# Variants of a minibinder against Thermotogae flavodoxin

The starting design was an 86-residue, three-helix minibinder set against a mostly loop-built surface of a flavodoxin from Thermotogae.

Target sequence: MKIGIIAYSKTGNTLYVAEKLRDRLISAGKEASVIRLRSETPDLERYEGLIFCSPVNGGAPADPMKSYLAKMKSLQGKKVALMATGLFPASMGRKQTLKYMKSICKDKGAEIVGQGSVGWWSFGREKKIEKLVEDLSSFFL

Starting binder sequence: MMIDDLKKFADELLKEIKEVGESKKDAKKYEKQVKDTYKKYKKEVKKAQKKLGANTPAGKAKQMEIFMKMMKVMGKITEDGNRALA

This is the structural model for those sequences.
């Protein structure tokens, strides 16, 4: 299975988690790539699995991820997981952001296999990231 | 609105310190720092509300500034705690 990890990251927090996801999937024998959502328009046809990763912005993904999701072609036949990074340890904004991303991907025909999030200003952050990475990667094994 | 957000953040950190702390002494140090930080910035938010009004544009801007300052201080506390308790 070839997995694309589509990440928007302004401060590097989201990218850090996305790179750990890639490394875990590679260590499990999968082909995985992180594609940073900057000026690139990623070609999704080559991926059977996708992980969309975004910071939270007021209960939605960051604007570049929001725009990208709106413009995407069909996700029919794709297994999709969703990941969000926020600042707070527990935030309703993270739940709302995941719901937003999930709804768009489902409307485009995706099979949603999982979701998760992490708050950056949290005690035990690294252990929470390790668990998040383990949980999300497991849906593609 | 804003004071509730400050308290929610502080309460979530206090919960996490209990879950992560392996030493009662070290955990209480960070609990005290979180509580003291919340108290300080709650007081600043109340002063801004009284001076500028809670719902005026100037009052909302000042409250957001104070909240962002508290977030930075809480971030430093969590970074120190994660380093010390690892």
């Amino acid at each position: 299975m070839k997995i694309g990890i589509i990440a928007y990251s302004k401060t590097g927090n989201t990218l850090y988690v996305a790179e750990k996801l890639r490394d875990r999937l590679i260590s499990a024998g999968k082909e995985a790539s992180v594609i940073r959502l900057r000026s690139e328009t990623p070609d999704l046809e080559r991926y059977e699995g996708l992980i969309f990763c975004s910071p939270v912005n007021g209960g939605a993904p960051a604007d570049p991820m929001k725009s990208y999701l709106a413009k995407m072609k069909s996700l029919q036949g794709k297994k999709v997981a969703l990941m969000a990074t926020g600042l707070f340890p527990a935030s309703m904004g993270r739940k709302q952001t995941l719901k937003y991303m999930k709804s768009i991907c489902k409307d485009k025909g995706a099979e949603i296999v999982g979701q998760g999030s992490v708050g950056w200003w949290s005690f035990g952050r690294e252990k929470k990231i390790e668990k998040l990475v383990e949980d999300l990667s497991s849906f593609f094994l | 609105m804003m004071i509730d957000d400050l308290k929610k953040f502080a309460d979530e950190l206090l919960k996490e310190i209990k879950e992560v702390g392996e030493s009662k002494k070290d955990a209480k140090k960070y609990e005290k720092q979180v509580k003291d930080t919340y108290k300080k910035y709650k007081k600043e938010v109340k002063k801004a509300q009284k001076k500028l009004g809670a719902n005026t544009p100037a009052g909302k801007a000042k409250q957001m500034e104070i909240f962002m300052k508290m977030m930075k201080v809480m971030g430093k506390i969590t970074e120190d705690g994660n380093r010390a308790l690892a």

Binder helices 1 and 3 made most of the interface. Target F123 lay among binder L13, E16, I17, V20, T78 and N82, joined by Y30 from helix 2. Binder E16 and N82 also hydrogen-bonded to that loop's backbone. A second target patch, L87 to A90, met binder F9, E12, L13, F67 and M71.

All structures and outcomes here were computed, not measured. Each variant was built on and compared with the incumbent, the best design up to that point. Mutations always refer to the binder.

## 1. L13G

Modeling suggested that, upon L13G, the binder lost affinity for the target. L13, in helix 1, had rested against target P89 and F123, and the variant could not be placed reliably. Glycine probably removed a hydrophobic link between the two patches and may also have loosened the helix. L13 was kept.

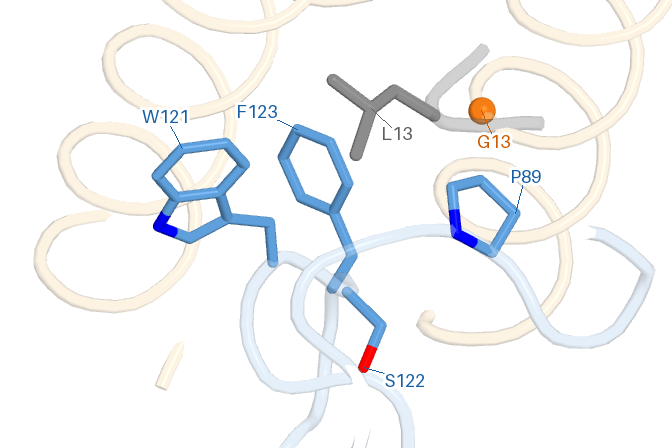
L13G near target P89, W121, S122 and F123, with the old side chain in gray, the new in orange and target residues in blue. These views use one predicted model apiece and draw its polar contacts as dashes; the discussion ignores those that don't recur across predictions.

## 2. F9L/E16Y

Under F9L/E16Y, the predicted interface became much weaker. In helix 1, F9 had contacted target F88 and P89, while E16 had hydrogen-bonded to the target F123 backbone and formed a salt bridge with target K128. No dependable binding mode emerged. Losing either the ring or the carboxylate could have been responsible, and neither mutation was kept.

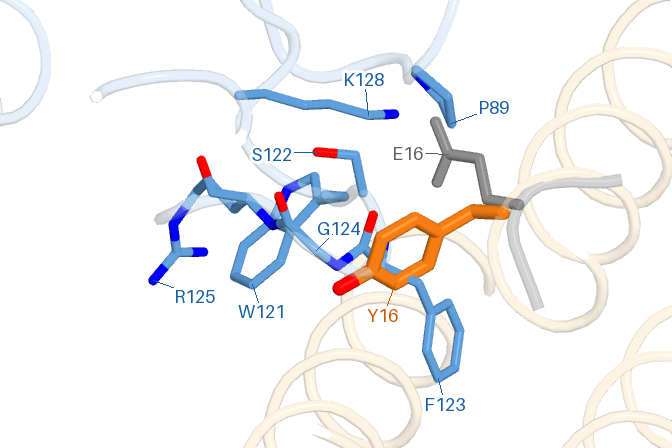
E16Y, with the variant overlaid on the earlier design's pose, near target S122, F123 and K128.

## 3. Y30L

With Y30L in place, the binder was expected to bind less well. Y30 had reached from helix 2 to target F123, and the variant's placement was uncertain. Leucine is hydrophobic but shorter and not aromatic, so it may have failed to reach the target ring. The starting design remained the incumbent.

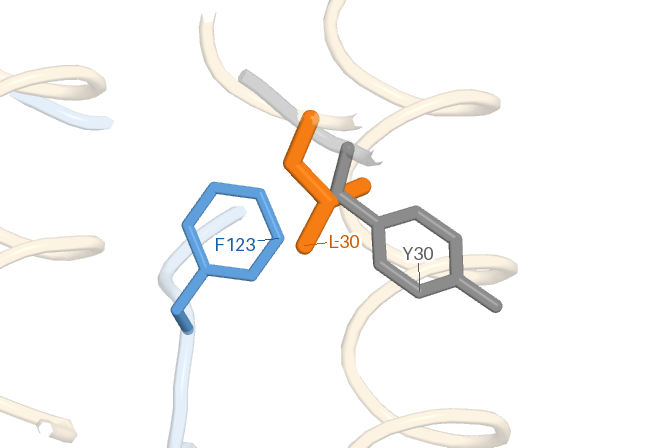
Y30L beside target F123.

## 4. L13V/N82F

Predicted affinity worsened sharply with L13V/N82F. L13 had touched target P89 and F123, and N82, in helix 3, had hydrogen-bonded to the backbone of target S122 and G124. The modeled complex was too uncertain to interpret. Phenylalanine cannot supply those bonds, and valine is shorter and less suited to helices than leucine, but their effects could not be separated. Both were dropped.

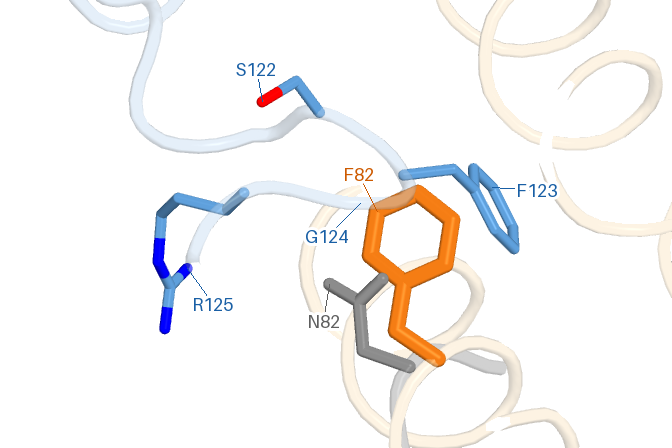
N82F, with the variant overlaid on the earlier design's pose, near target S122, F123, G124 and R125.

## 5. M71A

Modeling suggested that the binder gained affinity upon M71A. M71, in helix 3, had lain against target L87 and F88. Alanine met target W121 instead, and binder M68 picked up a contact with target F88. The smaller side chain plausibly let the helix settle more comfortably against both aromatics. This variant became the incumbent.

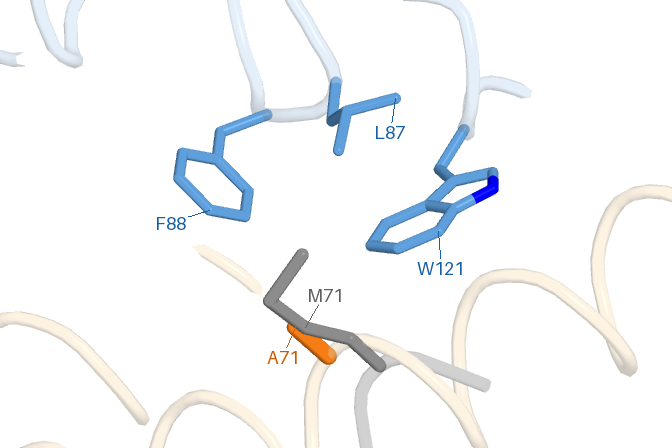
M71A among target L87, F88 and W121.

## 6. E12I/T78L

Under E12I/T78L, the computed interface became far weaker. E12, in helix 1, had touched target P89, and T78, in helix 3, had sat against target W121, S122 and F123. The variant had no trustworthy pose, leaving it unclear whether the lost charge or the added bulk mattered more. The pair was discarded.

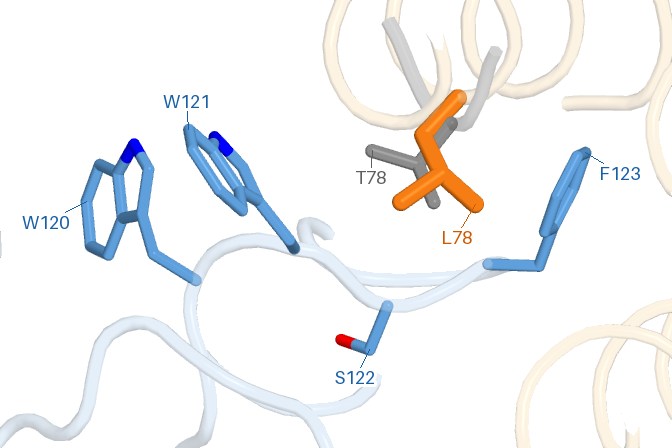
T78L near target W120, W121, S122 and F123.

## 7. E16L

With E16L in place, the binder was predicted to bind much worse. The variant could not be positioned with confidence. Leucine can reproduce neither the glutamate's hydrogen bond to the target F123 backbone nor its salt bridge with target K128, which suggested that hydrophobic contact was not enough here. E16 stayed.

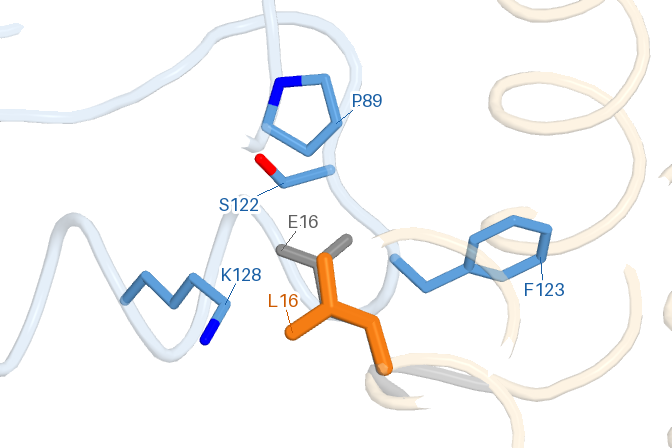
E16L near target P89, S122, F123 and K128.

## 8. E16D

Predicted affinity worsened with E16D. Aspartate preserved the backbone hydrogen bond to target F123 and the salt bridge with target K128, but no longer touched target S122. Elsewhere, binder I77 met target F123, while binder D5 left target M92. Holding the same partners with a shorter side chain may have shifted the binder unfavorably. The incumbent was unchanged.

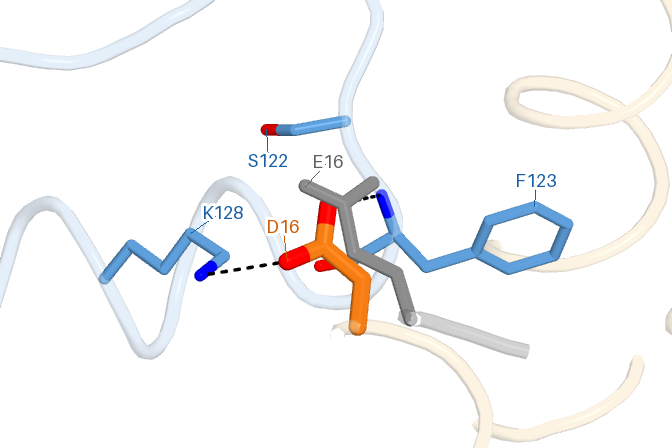
E16D beside target S122, F123 and K128.

## 9. E22F/L85Y

Modeling suggested that, upon E22F/L85Y, the binder gained affinity. E22, in the loop after helix 1, had made no consistent target contact, whereas F22 reached target F123. In helix 3, L85 had touched that same ring, but Y85 only grazed target K127. The new aromatic contact was a plausible cause, although neither mutation was tested alone. Both joined M71A in the incumbent.

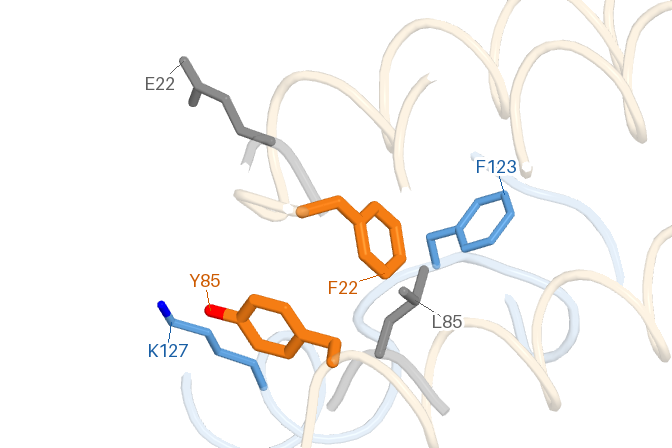
E22F and L85Y with target F123 and K127.

## 10. T78L

Under T78L alone, the predicted interface became much weaker. Like threonine, leucine contacted target W121, S122 and F123, but binder Y30 lost its hold on target F123. The larger side chain may have wedged the loop away from helix 2, which could also help explain variant 6. T78 was retained.

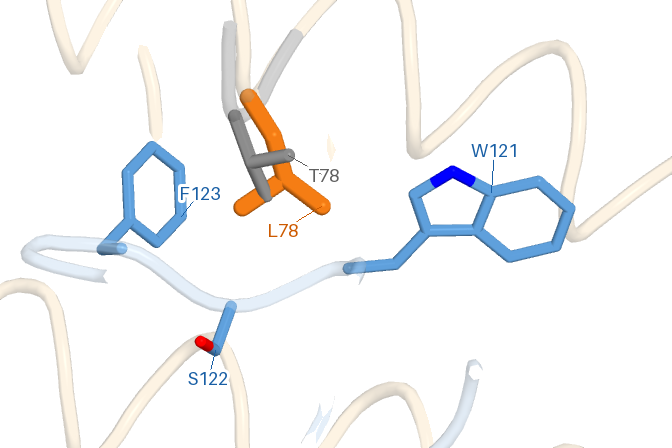
T78L against target W121, S122 and F123.

## 11. D4K

With D4K in place, the binder was expected to bind about as well as before. Neither side chain engaged the target consistently from this position early in helix 1, which probably explained why reversing the charge mattered so little. The mutation was not carried forward.

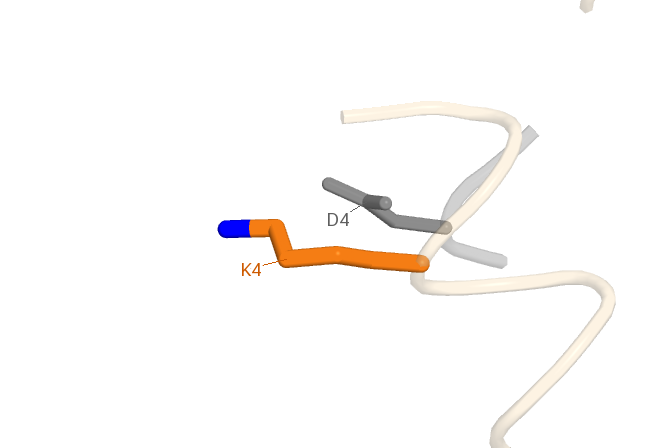
D4K, with no target residue close enough to be drawn.

## 12. V20Q

Computed affinity fell with V20Q. Both residues touched target F123 from helix 1, so the contact itself survived. A flexible, polar amide was probably a poorer neighbor for the phenyl ring than compact, nonpolar valine. V20 stayed.

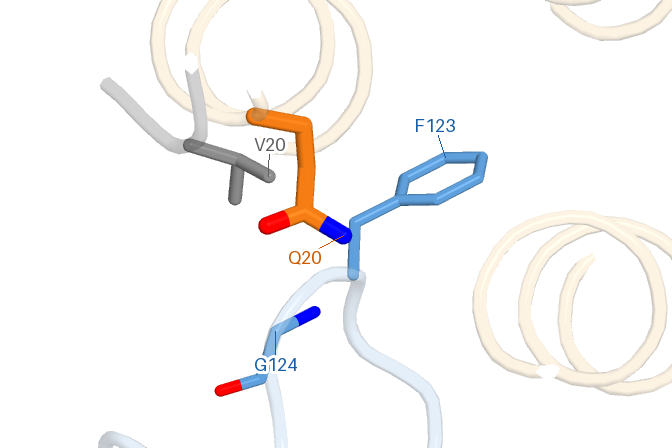
V20Q near target F123 and G124.

## 13. T78V

Modeling suggested that the binder retained roughly the same affinity upon T78V. Valine kept the contacts with target W121, S122 and F123, and binder E16 added a hydrogen bond to target S122. Valine resembles threonine in shape but lacks its hydroxyl, so, taken with T78L, size appeared to matter more than polarity. The incumbent kept T78.

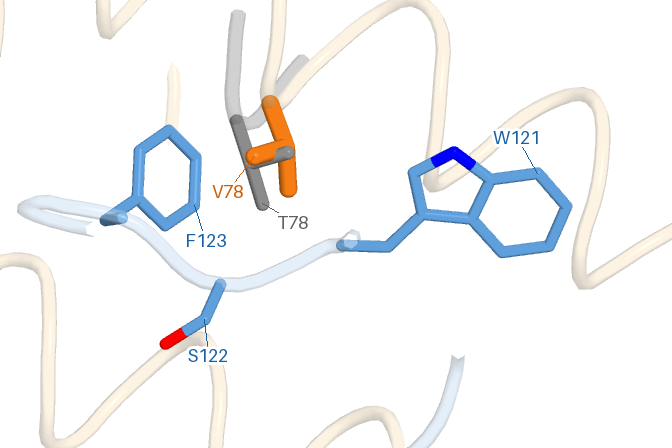
T78V against target W121, S122 and F123.

## 14. K8A

Under K8A, the predicted interface became stronger. K8, in helix 1, had had no stable target partner. Alanine only brushed target M92, while binder E16 added packing against its salt-bridge partner, target K128. Alanine may have steadied the helix or eased its approach, but these small contact changes did not clearly explain the gain. K8A entered the incumbent.

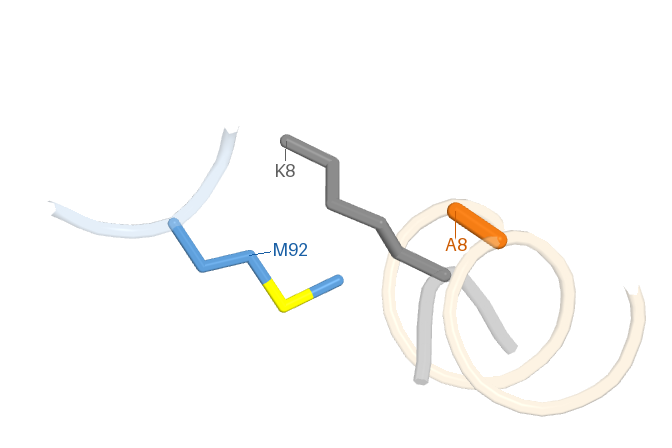
K8A near target M92.

## 15. F9L

With F9L in place, the binder was predicted to bind far worse. F9 had spanned target F88 and P89, whereas leucine reached only the proline. Binder L13 gained contact with target P89, and binder E16 lost its packing against target K128. The pairing of aromatic rings seemed important, and its loss may also have hurt variant 2. F9 was kept.

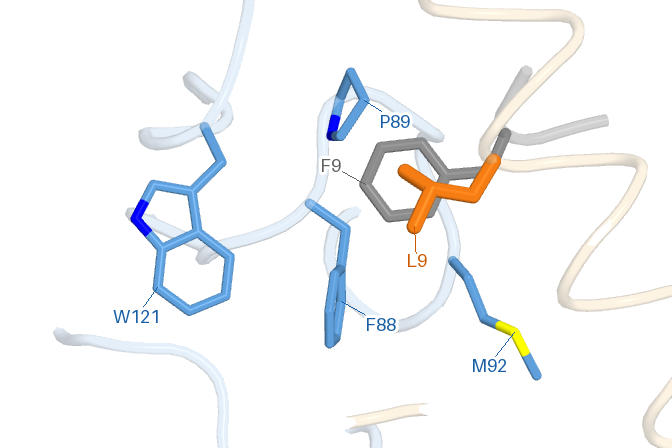
F9L among target F88, P89, M92 and W121.

## 16. E12D

Predicted affinity declined with E12D. Both side chains touched target P89 and carried the same charge, so the contacts offered no clear explanation. Glutamate's extra methylene may have covered the proline better, or aspartate may have suited helix 1 less. E12 remained.

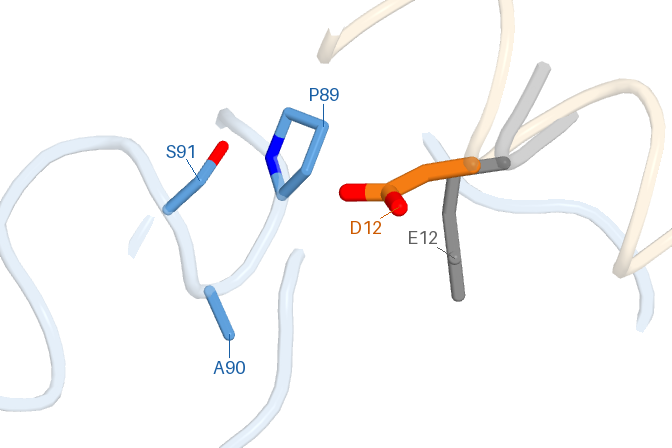
E12D near target P89, A90 and S91.

## 17. I17K

Modeling suggested a large loss of affinity upon I17K. Lysine still met target F123 from helix 1, as isoleucine had. It probably brought a charge into the hydrophobic pocket around that ring, where shedding water would be costly. The mutation was discarded.

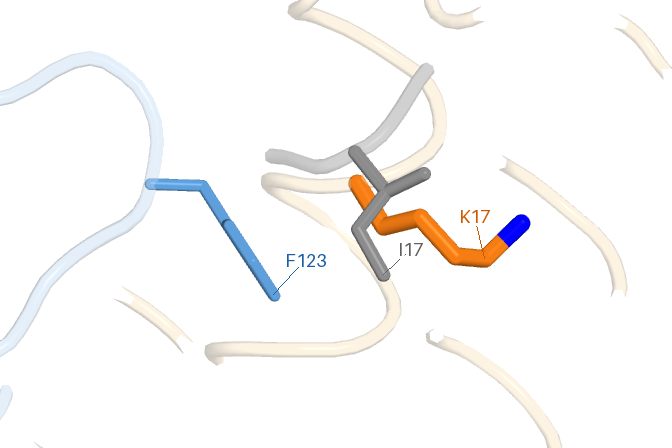
I17K beside target F123.

## 18. N82S

Under N82S, the modeled interface became weaker. N82 had touched target F123 and hydrogen-bonded to the backbone on either side, at S122 and G124. Serine made no lasting contact, presumably because it was too short. Binder Y85 gained packing and a backbone hydrogen bond with target G124, apparently without making up the loss. N82 stayed.

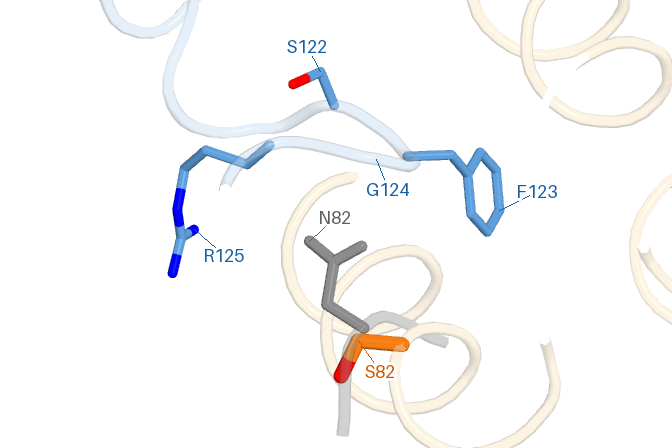
N82S near target S122, F123, G124 and R125.

## 19. L13M/E16W

With L13M/E16W in place, the binder was expected to bind much less well. Both original residues had contacted target F123, with E16 also pairing with target K128, and no reliable arrangement was found for the variant. The result matched the other variants lacking a carboxylate at position 16, although methionine could have contributed. Neither mutation was adopted.

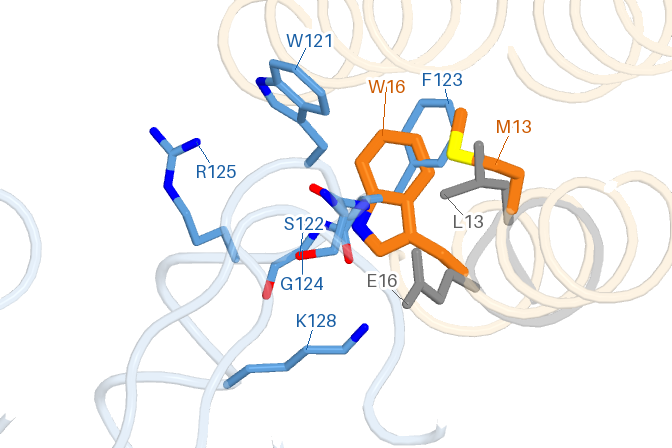
L13M and E16W, with the variant overlaid on the earlier design's pose, near target S122, F123 and K128.

## The best design

The best design was K8A/E22F/M71A/L85Y, from variant 14. Its interface was modeled with confidence, and its predicted binding was far better than that of the start.

Final binder sequence: MMIDDLKAFADELLKEIKEVGFSKKDAKKYEKQVKDTYKKYKKEVKKAQKKLGANTPAGKAKQMEIFMKMAKVMGKITEDGNRAYA

Besides surrounding target F123, it placed binder F67, M68 and A71 against target F88, and binder A71 and K72 against target W121. Binder E79 formed a salt bridge with target R125.

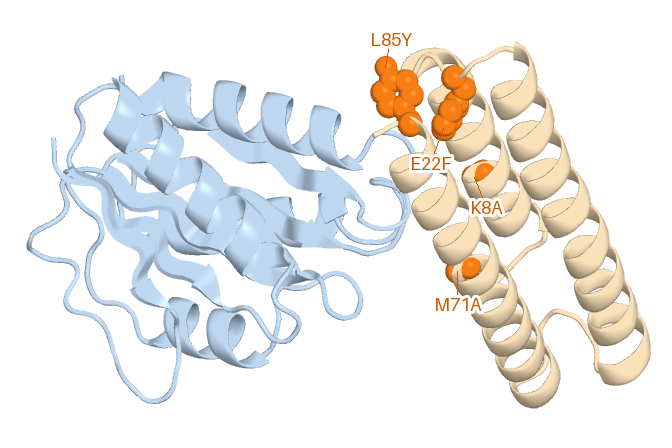
The whole final complex, with the target in pale blue, the binder in pale orange and the K8A/E22F/M71A/L85Y side chains as orange spheres.

## What this target wants from a binder

The predictions favored a hydrophobic pocket around target F123, lined by aliphatic binder residues L13, I17 and V20 and aromatic Y30. Binder F22 extended that pocket, though its benefit was seen only together with L85Y. Two polar binder residues held the target loop's backbone: glutamate at 16, which also paired with target K128, and asparagine at 82.

At target F88 and P89, the predictions favored phenylalanine at binder position 9 and glutamate over aspartate at 12. Facing target W121, they favored small side chains: alanine at 71 and threonine or valine at 78. Alanine was also preferred to lysine at peripheral position 8.

The changes to avoid were adding charge or polarity at 17 or 20, stripping the side chain from 13, replacing the rings at 9 or 30 with leucine, removing the acid at 16, shortening 12, 16 or 82, and putting a residue as large as leucine at 78.